Side-chain substitutions in a nanobody directed at an Immunity protein 40 domain

A lysine, with its long hydrocarbon stem and charged tip, sits beside two isoleucines on a helical face of the target, an Immunity protein 40 domain-containing protein from Bacteroidota. All structures here are computed, and each change in binding is a model's estimate for the predicted interface, not a measurement.

Target sequence: MKKEISYFDLIEERGRSMSEINPGSVEKALTFEDALIAIELLKNVNKPIYGGDIVSENDGKLMYAYNLWGSGYHCLNWSCDKEIKETNDEFINRSYETAKKSVVAAKEIANKIFKNCYIVLVL

Starting nanobody: QVQLVESGGGLVQPRGSLRLSCAASGFTFSIPLMSWYRQAPGKEREMVSTISKDVSDTNYSDSVKGRFTISRDNAKNTVYLHMNSLKPEDTAVYYCNAFVNFEFPWGQGTQVTVSS

Numbering is sequential along each chain, not by an antibody scheme. The binder's CDR1 initially lies against target Tyr73, Cys75 and Ile109, and its CDR2 against Gly70 to Tyr73 and Ile113. Three CDR3 phenylalanines cover target Cys75, Leu76 and the helix from Lys101 to Ile109, while the framework meets the lysine, Lys112. Substitutions are always in the binder and are made in the template, the best design so far.

(1) The predicted effect of D57S, E103I and F104I on binding is strongly detrimental. No reliable pose emerges. The substitutions alter Asp57, which hydrogen-bonds to the target backbone at Ser71 and Gly72, remove Glu103's salt bridge to target Lys101, and take away the Phe104 ring that covers target Ala105, Glu108 and Ile109. Their separate costs are unknown.

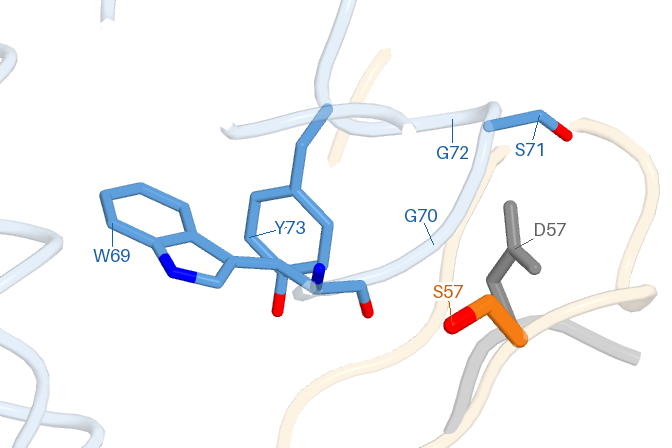
D57S near target Trp69 to Tyr73, with the variant laid onto the earlier pose; the old side chain is gray, the new one orange and target residues blue. Throughout, dashed lines are the polar contacts of just the one model drawn; the text counts only contacts that most of the models share.

(2) Adding L33F, F99W and F102Y to the binder should make binding much weaker. The model cannot place this variant with confidence. All three side chains grow where the template already fits against the target, Leu33 at Tyr73, Cys75 and Ile109, and Phe99 and Phe102 around Leu76, so crowding is plausible.

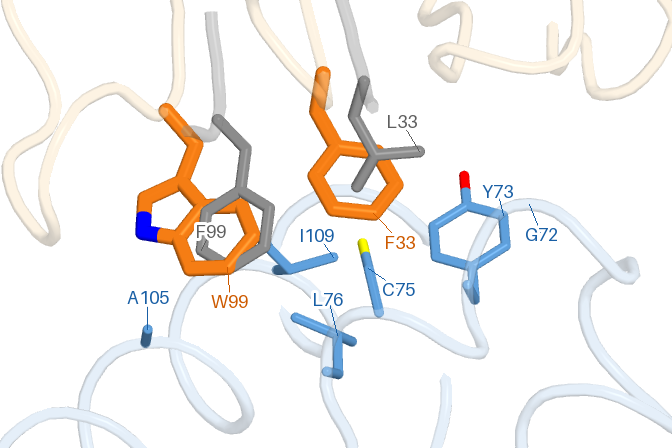
L33F and F99W with target Tyr73, Cys75, Leu76 and Ile109.

(3) D57N, when placed in the template, favorably shifts predicted binding. Asn57 trades the aspartate's contacts with target Gly70 to Gly72 for a hydrogen bond to the backbone of Trp69, and binder Ser52 gains one to target Tyr73. A neutral amide, which can donate as well as accept hydrogen bonds, may suit this stretch better than a carboxylate. This variant becomes the template.

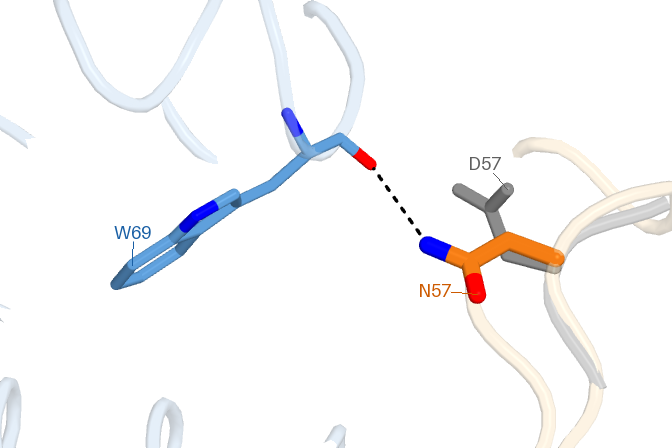
D57N beside target Trp69, with the old binder laid onto the new pose.

(4) The S52D variant is compared with the template, and its modelled binding is judged about equivalent. Asp52 still rests on target Tyr73 but lacks the serine's hydrogen bond, which suggests that the bond contributes little. The template keeps serine.

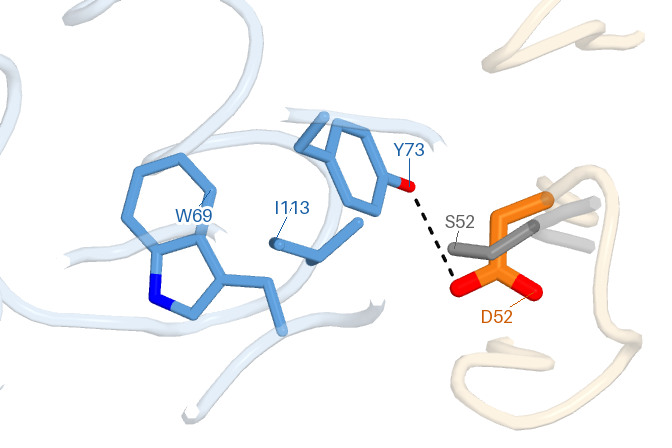
S52D with target Trp69, Tyr73 and Ile113.

(5) The prediction for P32L, M34F and S52D is a probable gain in affinity. Leu32 lays a larger nonpolar side chain over target Gly72 and Tyr73, giving up the backbone hydrogen bond that Pro32 made to that tyrosine. Asp52 hydrogen-bonds to the same tyrosine, and position 34 has no lasting target contact as either residue. Binder Glu103 loses its salt bridge to target Lys101, which therefore seems dispensable. No single substitution can be credited, and all three enter the template.

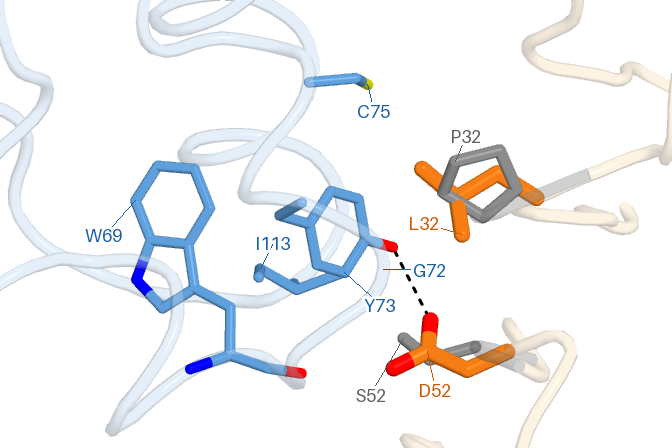
P32L and S52D with target Trp69, Gly72, Tyr73, Cys75 and Ile113.

(6) What L33W does to computed binding is reduce it sharply. Trp33 keeps the leucine's contacts with target Lys112 and Ile113 and adds Ile109, but binder Met47, Thr50 and Asn59 lose their hold on target Phe114, Lys112 and Ile113, respectively. The bulky indole appears to gain its contact at its neighbors' expense.

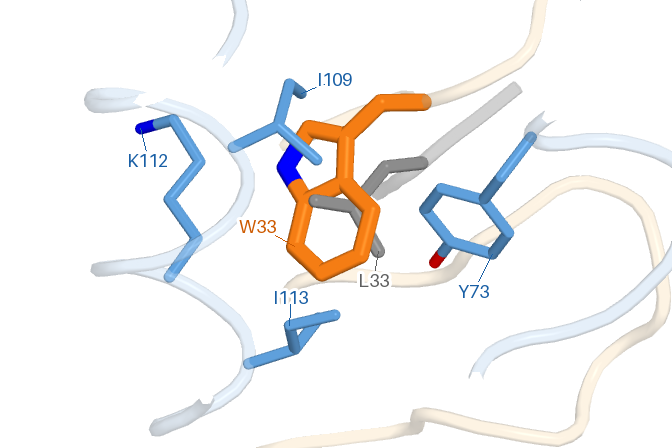
L33W with target Tyr73, Ile109, Lys112 and Ile113.

(7) The effect of D52F, N59L and F99I on modelled binding is very unfavorable. The complex is too uncertain to interpret. The substitutions remove a hydrogen-bonding partner of target Tyr73, the amide lying against target Ile113 and Phe114, and the ring bridging target Leu76 and Ile109. Any of these could matter.

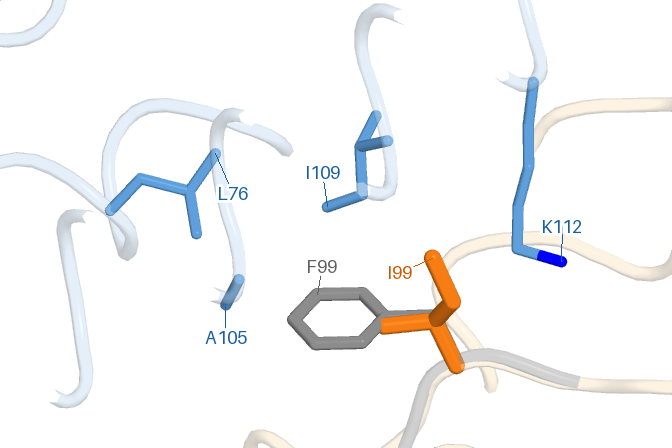
F99I near target Leu76, Ala105, Ile109 and Lys112, with the variant laid onto the earlier pose.

(8) Adding L33M, S35V and N59S is expected to weaken binding greatly. Val35 meets target Lys112 more fully than serine does, but Met33 loses target Ile113, and the short Ser59 only grazes Lys112 and Phe114. The pose moves, and binder Asn97 loses its hydrogen bond to the lysine. Poorer coverage of target Ile113 may contribute.

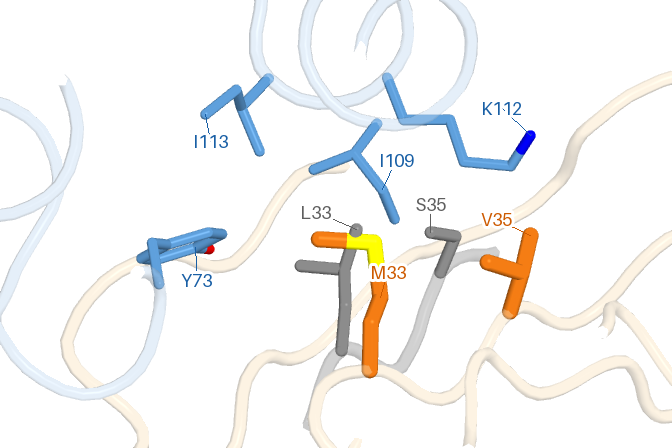
L33M and S35V with target Tyr73, Ile109, Lys112 and Ile113.

(9) L32Y, T50Q and F102E, placed in the template, shift predicted binding far downward. No dependable pose results. Larger side chains replace those touching target Gly72, Tyr73 and Lys112, and a carboxylate replaces the ring on target Leu76, Lys101 and Ser102. A charge against that leucine could be costly despite the nearby lysine, though it is not tested alone.

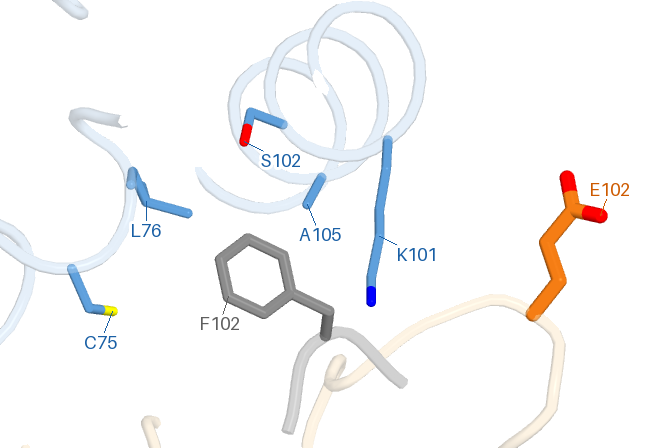
F102E near target Leu76, Lys101 and Ser102, with the variant laid onto the earlier pose.

(10) Set against the template, the F29Y variant is predicted to bind about equally well. Neither ring makes a persistent target contact, so the added hydroxyl has no evident partner there. Contacts elsewhere rearrange with little net effect, and Phe29 stays.

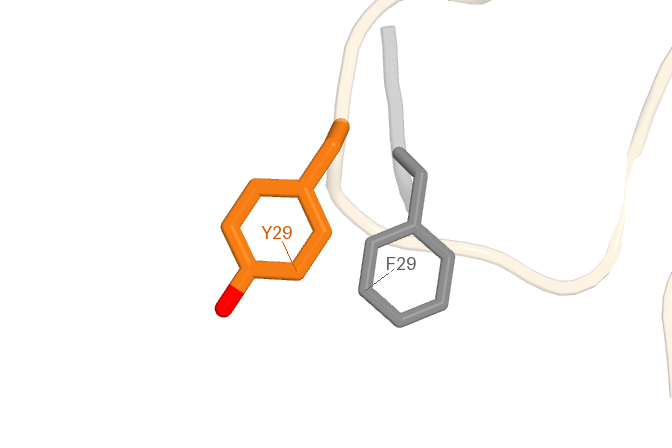
F29Y, with no target residue close enough to be drawn.

(11) The computed outlook for F104Q is a large loss in affinity. Phe104 spans target Ala105, Ile109 and the stems of Glu108 and Lys112. Gln104 hydrogen-bonds to the two charged residues but gives up that packing, and binder Tyr37 loses its hydrogen bond to the lysine. Exposed polar bonds, which compete with water, seem a poor replacement for buried nonpolar surface.

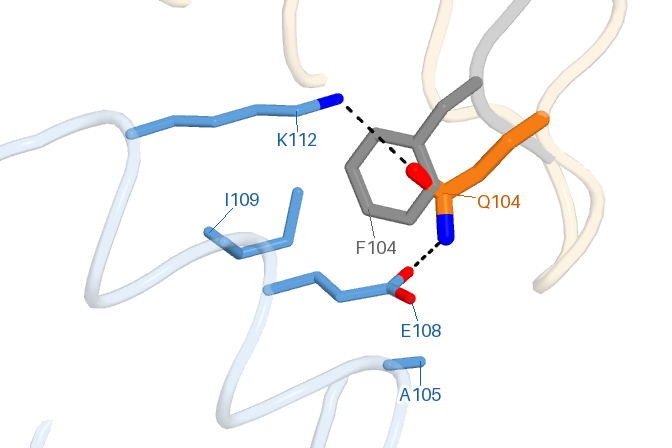
F104Q with target Ala105, Glu108, Ile109 and Lys112.

(12) What L33V, S35D and F104L do to predicted binding is lower it markedly. Asp35 forms a salt bridge with target Lys112, but Val33 moves from Lys112 and Ile113 to Tyr73 and Ile109, and Leu104 retains only target Glu108. The new charge pair does not rescue the combination.

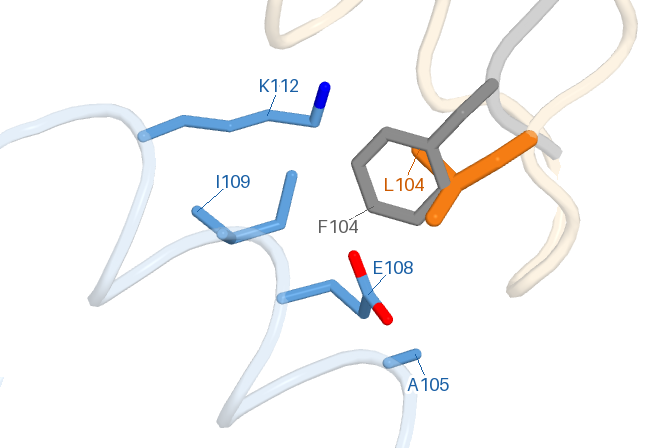
F104L with target Ala105, Glu108, Ile109 and Lys112.

(13) The modelled effect of S35F, T50A and F104L is severely detrimental. Phe35 reaches target Ile109 and Lys112, while Ala50 leaves the lysine and Leu104 loses target Ala105. Binder Leu32 and Leu33 move toward target Cys75, suggesting that the new ring displaces CDR1, although the three effects cannot be separated.

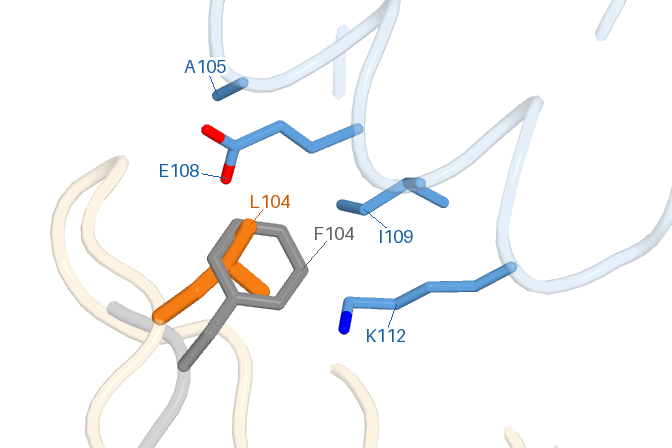
F104L beside target Ala105, Glu108, Ile109 and Lys112.

(14) Adding N97L, F102Y and F104L should make binding far weaker. The model settles on no trustworthy pose. Leucine cannot reproduce Asn97's hydrogen bond to target Lys112, and both outer phenylalanines of CDR3 change at once, leaving the cause unresolved.

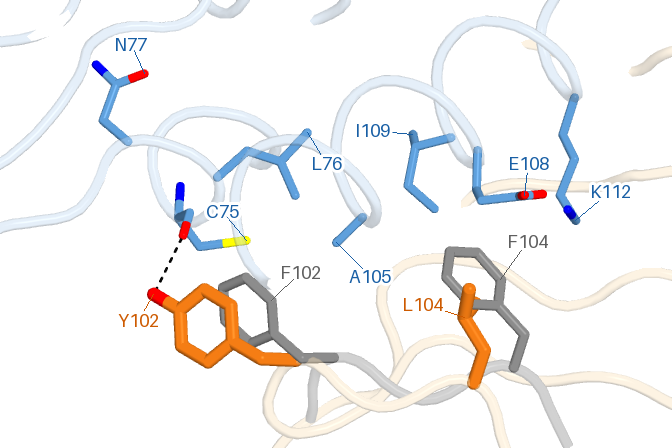
F102Y and F104L with target Leu76, Ala105, Glu108, Ile109 and Lys112.

(15) D52S, when placed in the template, leaves predicted binding about where it was. Serine, like aspartate, touches and hydrogen-bonds to target Tyr73. The gain in variant 5 therefore probably comes from P32L, M34F or both. Asp52 is retained.

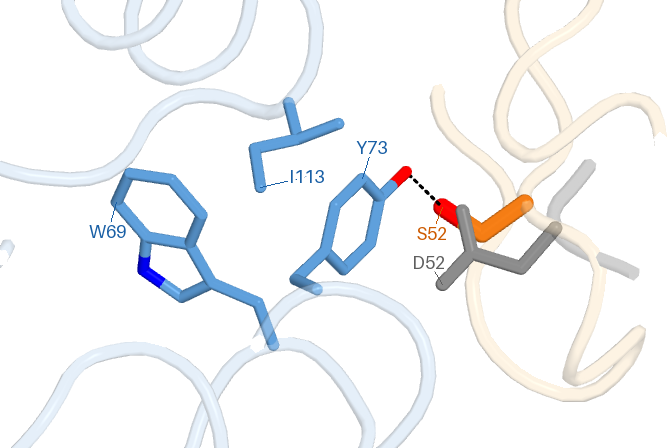
D52S with target Trp69, Tyr73 and Ile113.

(16) The F99L variant is weighed against the template, and its computed binding is judged far worse. Leu99 keeps target Ile109 but no longer reaches Leu76. These two residues lie on different helices, and hydrophobicity alone seems insufficient without the reach of a ring to join them.

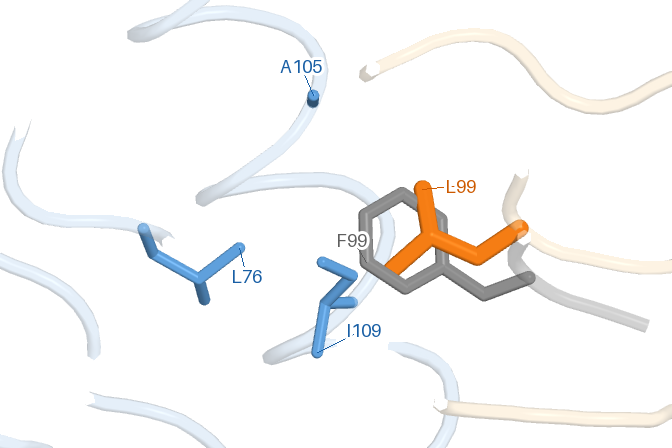
F99L with target Leu76, Ala105 and Ile109.

(17) The prediction for N57E, F99Y and F104L is a steep drop in affinity. Glu57 forms a salt bridge with target Lys115, where asparagine only brushed Trp69, and Tyr99 preserves contact with target Leu76 and Ile109. Leu104, however, touches only target Glu108. That lost coverage is a candidate cause, as is the added hydroxyl near nonpolar residues.

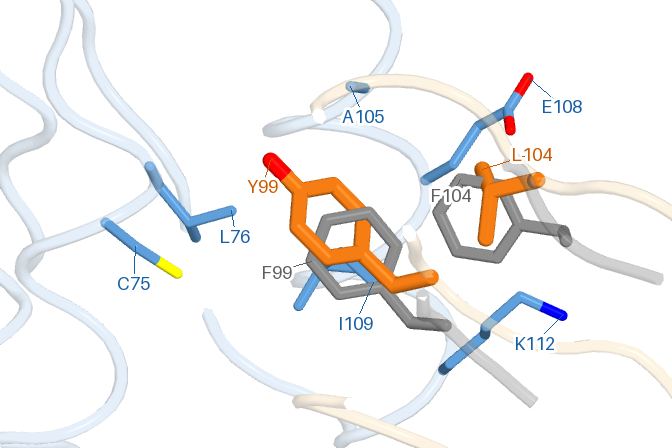
F104L and F99Y with target Leu76, Ala105, Glu108, Ile109 and Lys112.

(18) What F104W does to expected binding is reduce it, though less than F104Q does. Trp104 covers target Glu108, Ile109 and Lys112 and hydrogen-bonds to the glutamate, but loses Ala105. An aromatic face seems to preserve part of the interaction, with the smaller phenyl ring fitting better.

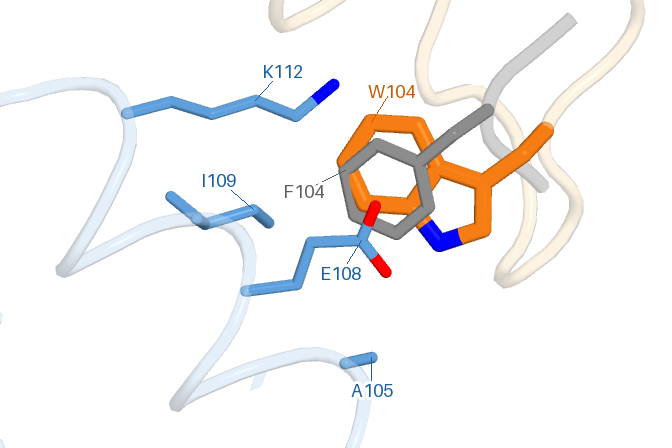
F104W with target Ala105, Glu108, Ile109 and Lys112.

(19) The predicted effect of F102W on binding is essentially neutral. Trp102 keeps target Leu76 and Ser102 and exchanges Lys101 for Ala105. This position appears to have room for a larger ring without profiting from it, and Phe102 stays.

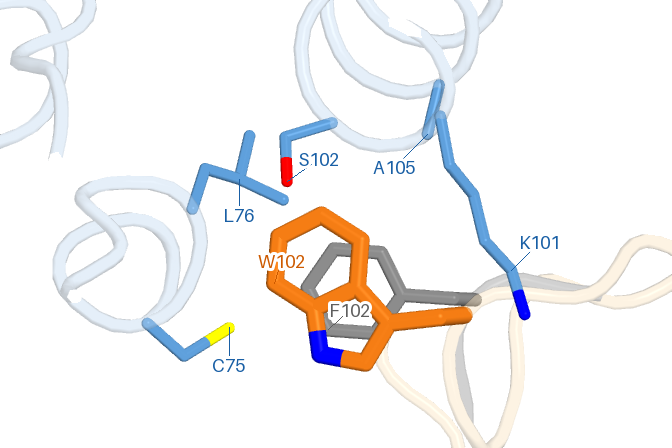
F102W with target Leu76, Lys101, Ser102 and Ala105.

The best design overall is variant 5, which carries P32L, M34F, S52D and D57N. It is predicted to bind far better than the starting nanobody, with moderate confidence in the modelled interface.

Final sequence: QVQLVESGGGLVQPRGSLRLSCAASGFTFSILLFSWYRQAPGKEREMVSTIDKDVSNTNYSDSVKGRFTISRDNAKNTVYLHMNSLKPEDTAVYYCNAFVNFEFPWGQGTQVTVSS

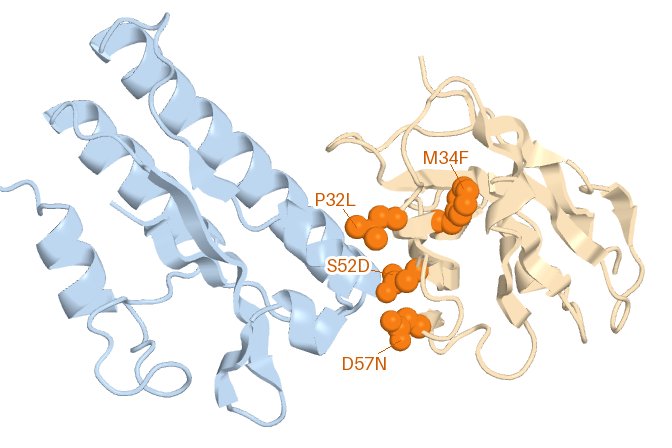
The final complex, with the target pale blue, the binder pale orange and side chains that differ from the start as orange spheres.

The predictions favor a binder that covers the target's nonpolar helical surface with closely fitted side chains. Phenylalanine is preferred at binder position 99, bridging target Leu76 and Ile109, and at 104, spanning target Ala105 to Lys112. Position 102 accepts phenylalanine or tryptophan against target Leu76. Leucine suits position 33, against target Lys112 and Ile113, and Leu32 over target Gly72 and Tyr73 is favored in company with Phe34.

Around this core, the favored design has asparagine at 57 and either serine or aspartate at 52. It surrounds target Lys112 with the neutral polar Tyr37, Thr50 and Asn97, and sets Met47 and Asn59 against target Phe114, although these five are not tested singly. The predictions argue against tryptophan at 33 or 104, leucine at 99, and trading the ring at 104 for hydrogen bonds. They also give no support to combinations that gain a salt bridge while giving up nonpolar coverage.